Q: The target is ABC-three component system middle component 6, from Acinetobacter.

Target sequence: MLILTERNPETSLYYLGSEILKILSEQDGDLYLSEIYKLISKKNIIGLNRVILSLDWLFMIGLVEESEQGKITLCT

Starting binder: DEADEIEEEREERLAEELREAGAYEDLEKAEKAAEIALRLLRADPDIRRILAREGYDSPEELVEELRRLHIEALREAGIIPQ

A: All structures and binding outcomes here come from computation, not measurement.

Q: In what direction, if any, would serine in place of the binder's Arg53 move binding?

A: Predicted binding stays put. Arg53, in helix 3, only grazes target Tyr37, and serine makes no lasting contact, so little seems to be at stake. The starting design remains the current lead.

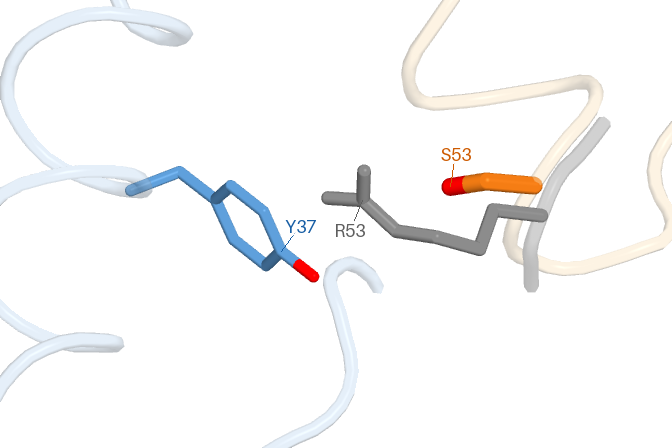
Serine in place of binder Arg53 near target Tyr37, with the old side chain gray, the new one orange and target residues blue. Throughout, dashed lines are the polar contacts of just the one model drawn; the discussion ignores those that don't recur across predictions.

Q: Which binds more tightly, the current lead or a mutant with leucine in place of Ala21?

A: The mutant is predicted to, and becomes the lead. From helix 1, alanine touches only target Trp57, while leucine also reaches Leu13 and Tyr14, probably burying more of this hydrophobic patch. Binder Tyr24 also gains a hydrogen bond to the Trp57 backbone.

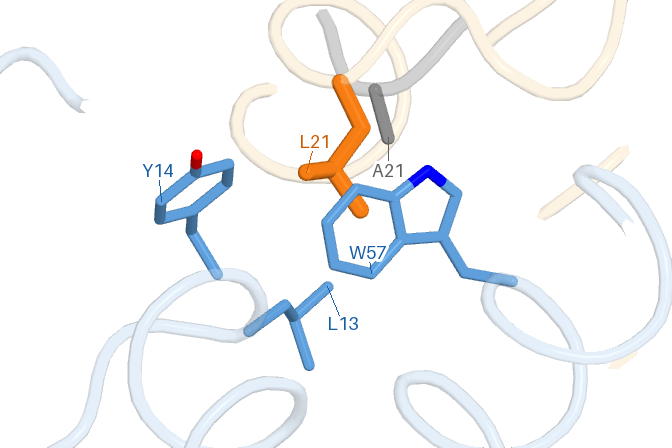
Leucine in place of binder Ala21, with target Leu13, Tyr14 and Trp57.

Q: Do methionine in place of Asp44 and phenylalanine in place of Pro45 compromise recognition?

A: Yes, severely, in the prediction, which finds no reliable bound arrangement. Both original loop residues rest on target Tyr32, and Asp44 hydrogen-bonds to Ser34 and the backbone of Leu33 and Ser34. Methionine cannot replace those bonds, and losing proline may loosen the loop, but either mutation could be responsible.

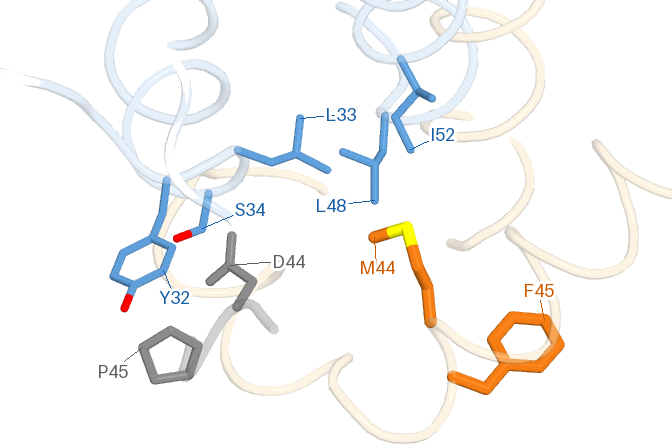
Methionine and phenylalanine in place of binder Asp44 and Pro45, laid onto the earlier pose beside target Tyr32, Leu33 and Ser34.

Q: Which way does binding move with isoleucine in place of Ala37 and glutamine in place of His70?

A: Upward, as modelled, and both are carried forward. In helix 2, alanine barely reaches the target, whereas isoleucine lies against its Leu55, Asp56 and Phe59. In helix 4, glutamine keeps histidine's contact with target Leu53 and adds a hydrogen bond to Asp56. Fuller packing and the new bond may both help.

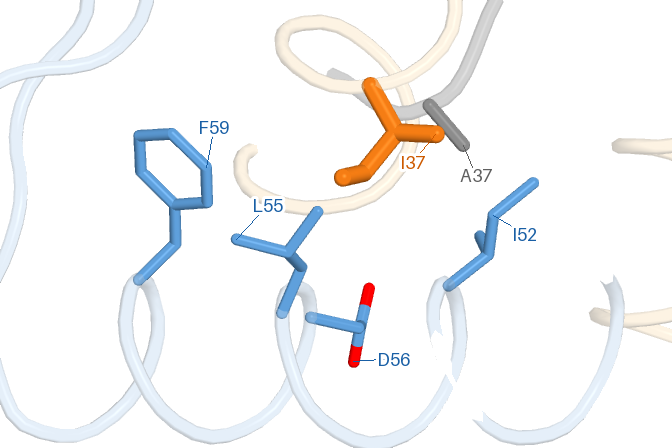
Isoleucine in place of binder Ala37, with target Ile52, Leu55, Asp56 and Phe59.

Q: Is the current lead or a mutant with asparagine in place of Ile47 the tighter binder?

A: The lead, by prediction. Ile47, in helix 3, only brushes target Leu33 and Ser34, and asparagine holds no steady contact. So small a loss hardly explains the drop; isoleucine may also support the binder's fold.

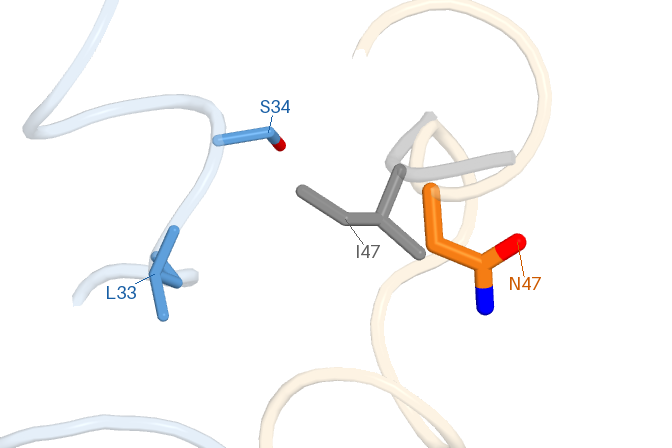
Asparagine in place of binder Ile47, near target Leu33 and Ser34.

Q: Does recognition suffer with arginine in place of Lys29 and glutamine in place of Ala33?

A: Yes, predicted recognition falls sharply. Both sit in helix 2 against target Met60. Arginine loses lysine's hydrogen bond to the Met60 backbone. Glutamine gains bonds to target Asp56, but binder Tyr24 loses its hold on target Trp57. Crowding is plausible, though the two effects cannot be separated.

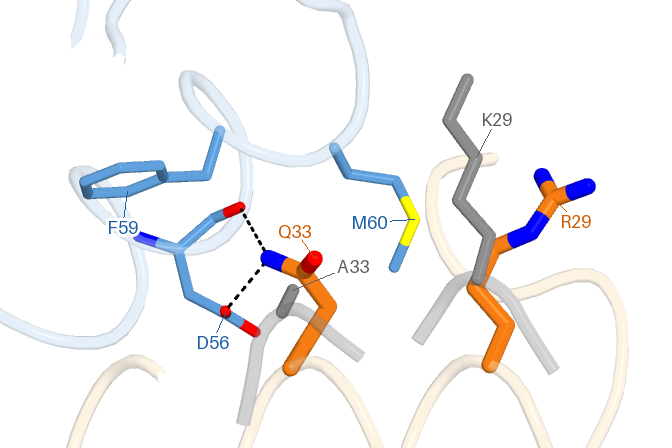
Arginine and glutamine in place of binder Lys29 and Ala33, with target Asp56, Phe59 and Met60.

Q: Where do asparagine in place of Tyr24 and methionine in place of Leu41 take binding?

A: Far downward, in the model. Tyr24, in a loop, packs against target Trp57 and Met60 and hydrogen-bonds to Asp56 and the Trp57 backbone. The shorter asparagine touches only target Met1. In helix 2, methionine barely meets target Leu33 and Ile52, where leucine sits snugly. Either loss could matter.

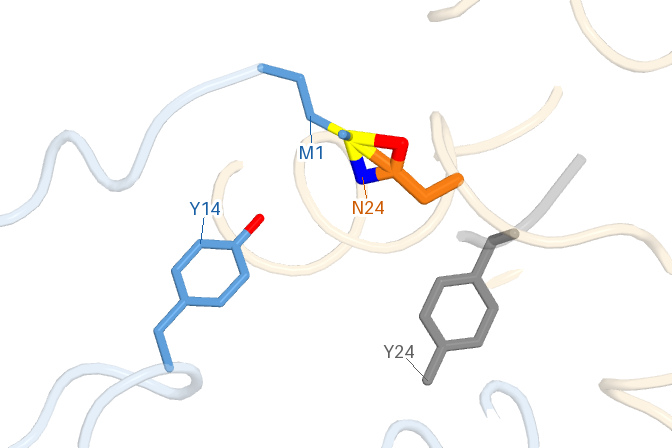
Asparagine in place of binder Tyr24, with the old binder laid onto the new pose near target Met1 and Tyr14.

Q: Compare serine in place of Leu21 with the current lead: which holds the target more tightly?

A: The lead is expected to. Serine keeps contact with target Trp57 but gives up Leu13 and Tyr14, and binder Tyr24 also loses Trp57. A small polar side chain seems to leave this patch poorly covered.

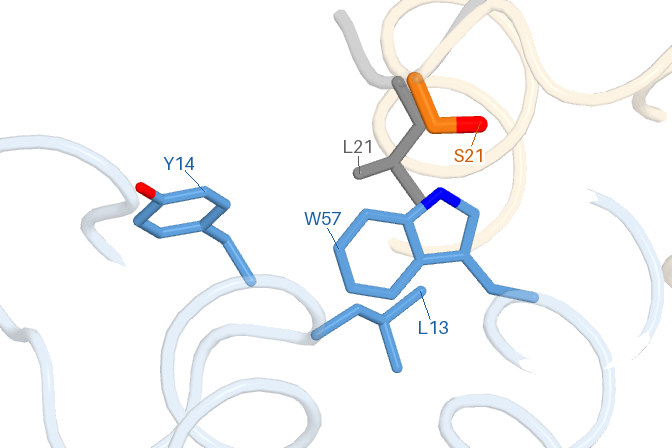
Serine in place of binder Leu21, with target Leu13, Tyr14 and Trp57.

Q: Is recognition compromised by phenylalanine in place of Leu21 and serine in place of Asp26?

A: Yes, it is predicted to be much poorer. Phenylalanine meets the same target residues as leucine, and serine loses only the faint touch of loop residue Asp26 on target Met60. However, binder Tyr24 and Lys29 lose their bonds to the target backbone. The ring may be too bulky, or Asp26 may steady the loop.

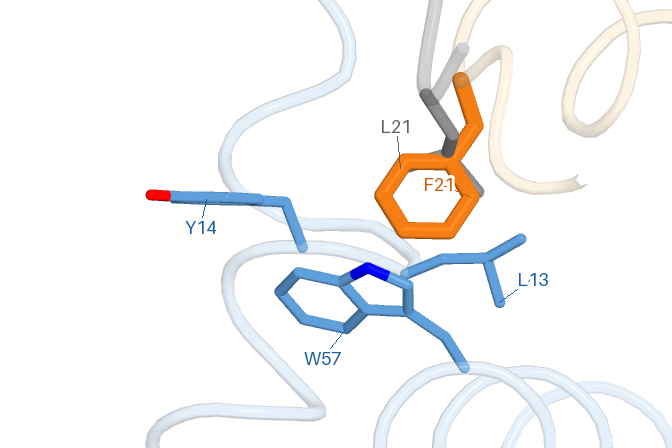
Phenylalanine in place of binder Leu21, with the old binder laid onto the new pose beside target Leu13, Tyr14 and Trp57.

Q: How does binding shift with alanine in place of Leu21 and isoleucine in place of Val63?

A: Computed binding drops steeply. Alanine loses all of leucine's packing, and binder Tyr24 loses its bonds to target Asp56 and Trp57. Position 63, in helix 4, has no steady target contact either way. Leucine's earlier advantage over alanine points to position 21, though Ile63 may contribute.

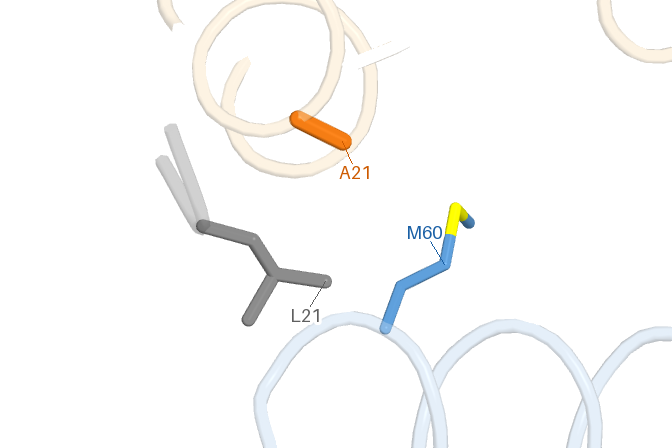
Alanine in place of binder Leu21, with the old binder laid onto the new pose and target Met60 drawn.

Q: Which binds better, the current lead or a mutant with aspartate in place of Glu31?

A: Neither; the predictions look equivalent, so the lead stands. This helix 2 position keeps its charge, and neither side chain engages the target.

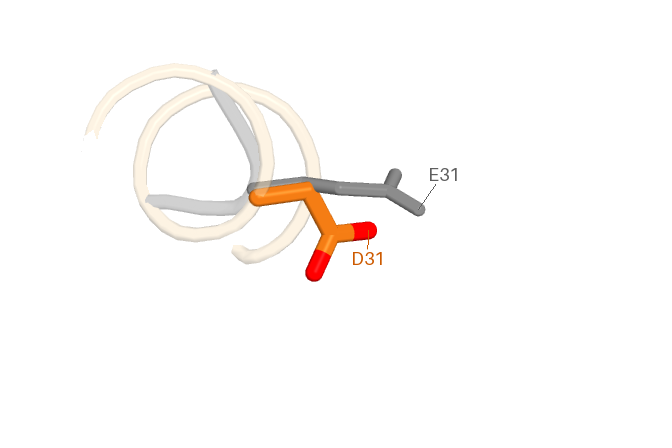
Aspartate in place of binder Glu31, with no target residue close enough to draw.

Q: Does histidine in place of Arg39 impair recognition?

A: No, predicted recognition is about the same, and arginine stays. From helix 2, it forms a salt bridge with target Glu66. Histidine hydrogen-bonds to and packs against that residue, which apparently compensates.

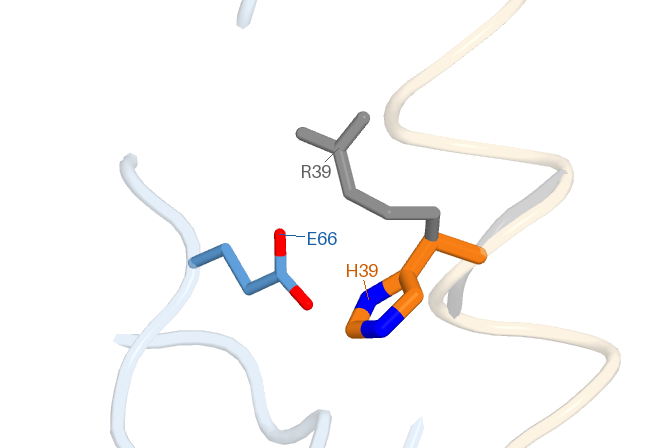
Histidine in place of binder Arg39, with target Glu66.

Q: In what direction would glutamate in place of Leu14 move binding?

A: Upward, by prediction, making this mutant the lead. Leucine, in helix 1, only skims target Leu13 and Leu53. Glutamate packs against Leu53 and hydrogen-bonds to target Asn49, so its carbon stem and polar tip seem to suit this mixed surface. Nearby target Arg50 may also favor the negative charge.

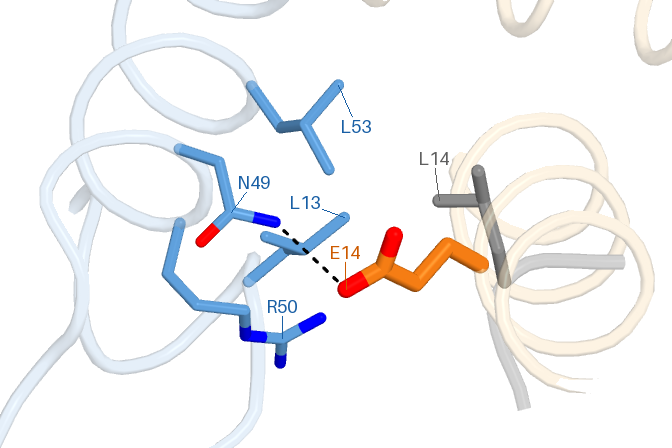
Glutamate in place of binder Leu14, with target Leu13, Asn49, Arg50 and Leu53.

Q: Which is tighter, a mutant with valine in place of Ile79 or the current lead?

A: Neither, as modelled, so isoleucine stays. Neither side chain makes a lasting target contact from this loop near the binder's end.

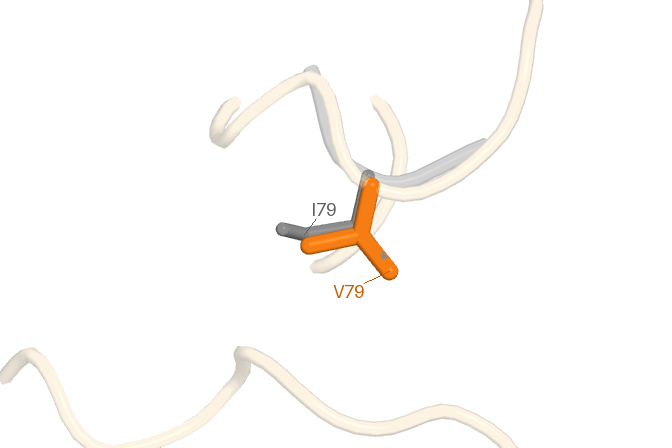
Valine in place of binder Ile79, with no target residue close enough to draw.

Q: Does lysine in place of Ala33 compromise recognition?

A: Yes, the predicted loss is large. Alanine nestles against target Met60. Lysine lies against target Asp56 instead, without a salt bridge, and binder Tyr24 loses its bond to Asp56. Together with the earlier glutamine mutant, this suggests little room for a long side chain.

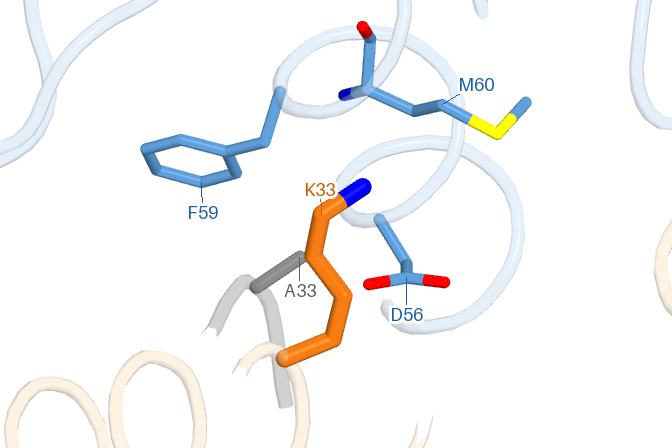
Lysine in place of binder Ala33, with target Asp56, Phe59 and Met60.

Q: Which way would glutamate in place of Ile37 move binding?

A: Far downward, in the prediction. In the lead, isoleucine packs against target Ile52, Asp56 and Phe59. Glutamate loses Phe59 and brings a negative charge close to Asp56, so repulsion probably compounds the poorer hydrophobic fit.

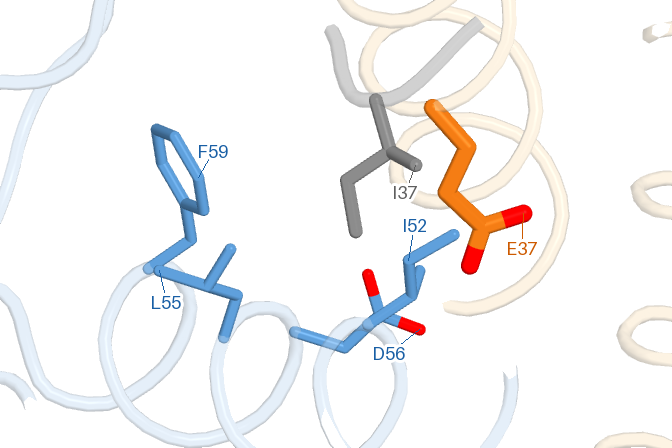
Glutamate in place of binder Ile37, with target Ile52, Leu55, Asp56 and Phe59.

Q: Which design is best overall?

A: The one carrying Glu14, Leu21, Ile37 and Gln70. It is predicted to bind far better than the start, with a confidently modelled interface.

Final binder: DEADEIEEEREEREAEELRELGAYEDLEKAEKAAEIILRLLRADPDIRRILAREGYDSPEELVEELRRLQIEALREAGIIPQ

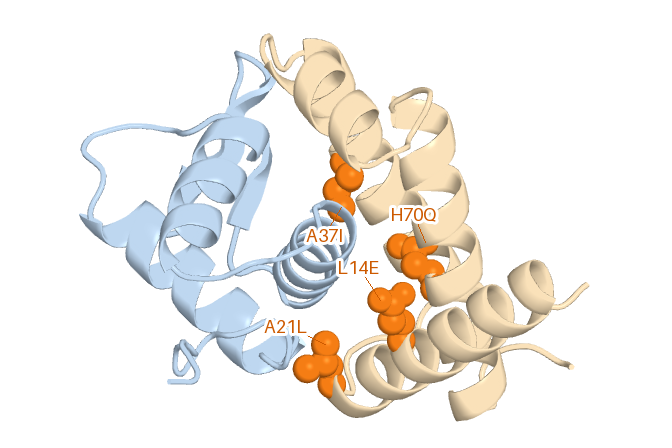
The whole final complex, with the target pale blue, the binder pale orange and side chains that differ from the start as orange spheres.

Q: What does this target want from a binder?

A: The predictions favor medium-sized hydrophobic side chains: leucine at binder position 21 against target Leu13, Tyr14 and Trp57, and isoleucine at 37 against Ile52 and Phe59. They favor keeping Ile47 too, and a small residue at 33 beside target Met60.

Around that packing, they favor hydrogen-bond partners: Glu14 for target Asn49, Tyr24 and Gln70 for Asp56, Lys29 for the Met60 backbone, and Asp44 for Leu33 and Ser34. Except for Glu14, these change only in paired mutations, as do Leu41 and Pro45, so their individual worth is less certain. Binder positions 31, 39, 53 and 79 tolerate the substitutions tried.

The predictions disfavor small side chains at 21, long ones at 33, asparagine at 47, a negative charge at 37 beside target Asp56, and large hydrophobic replacements for the Asp44–Pro45 pair.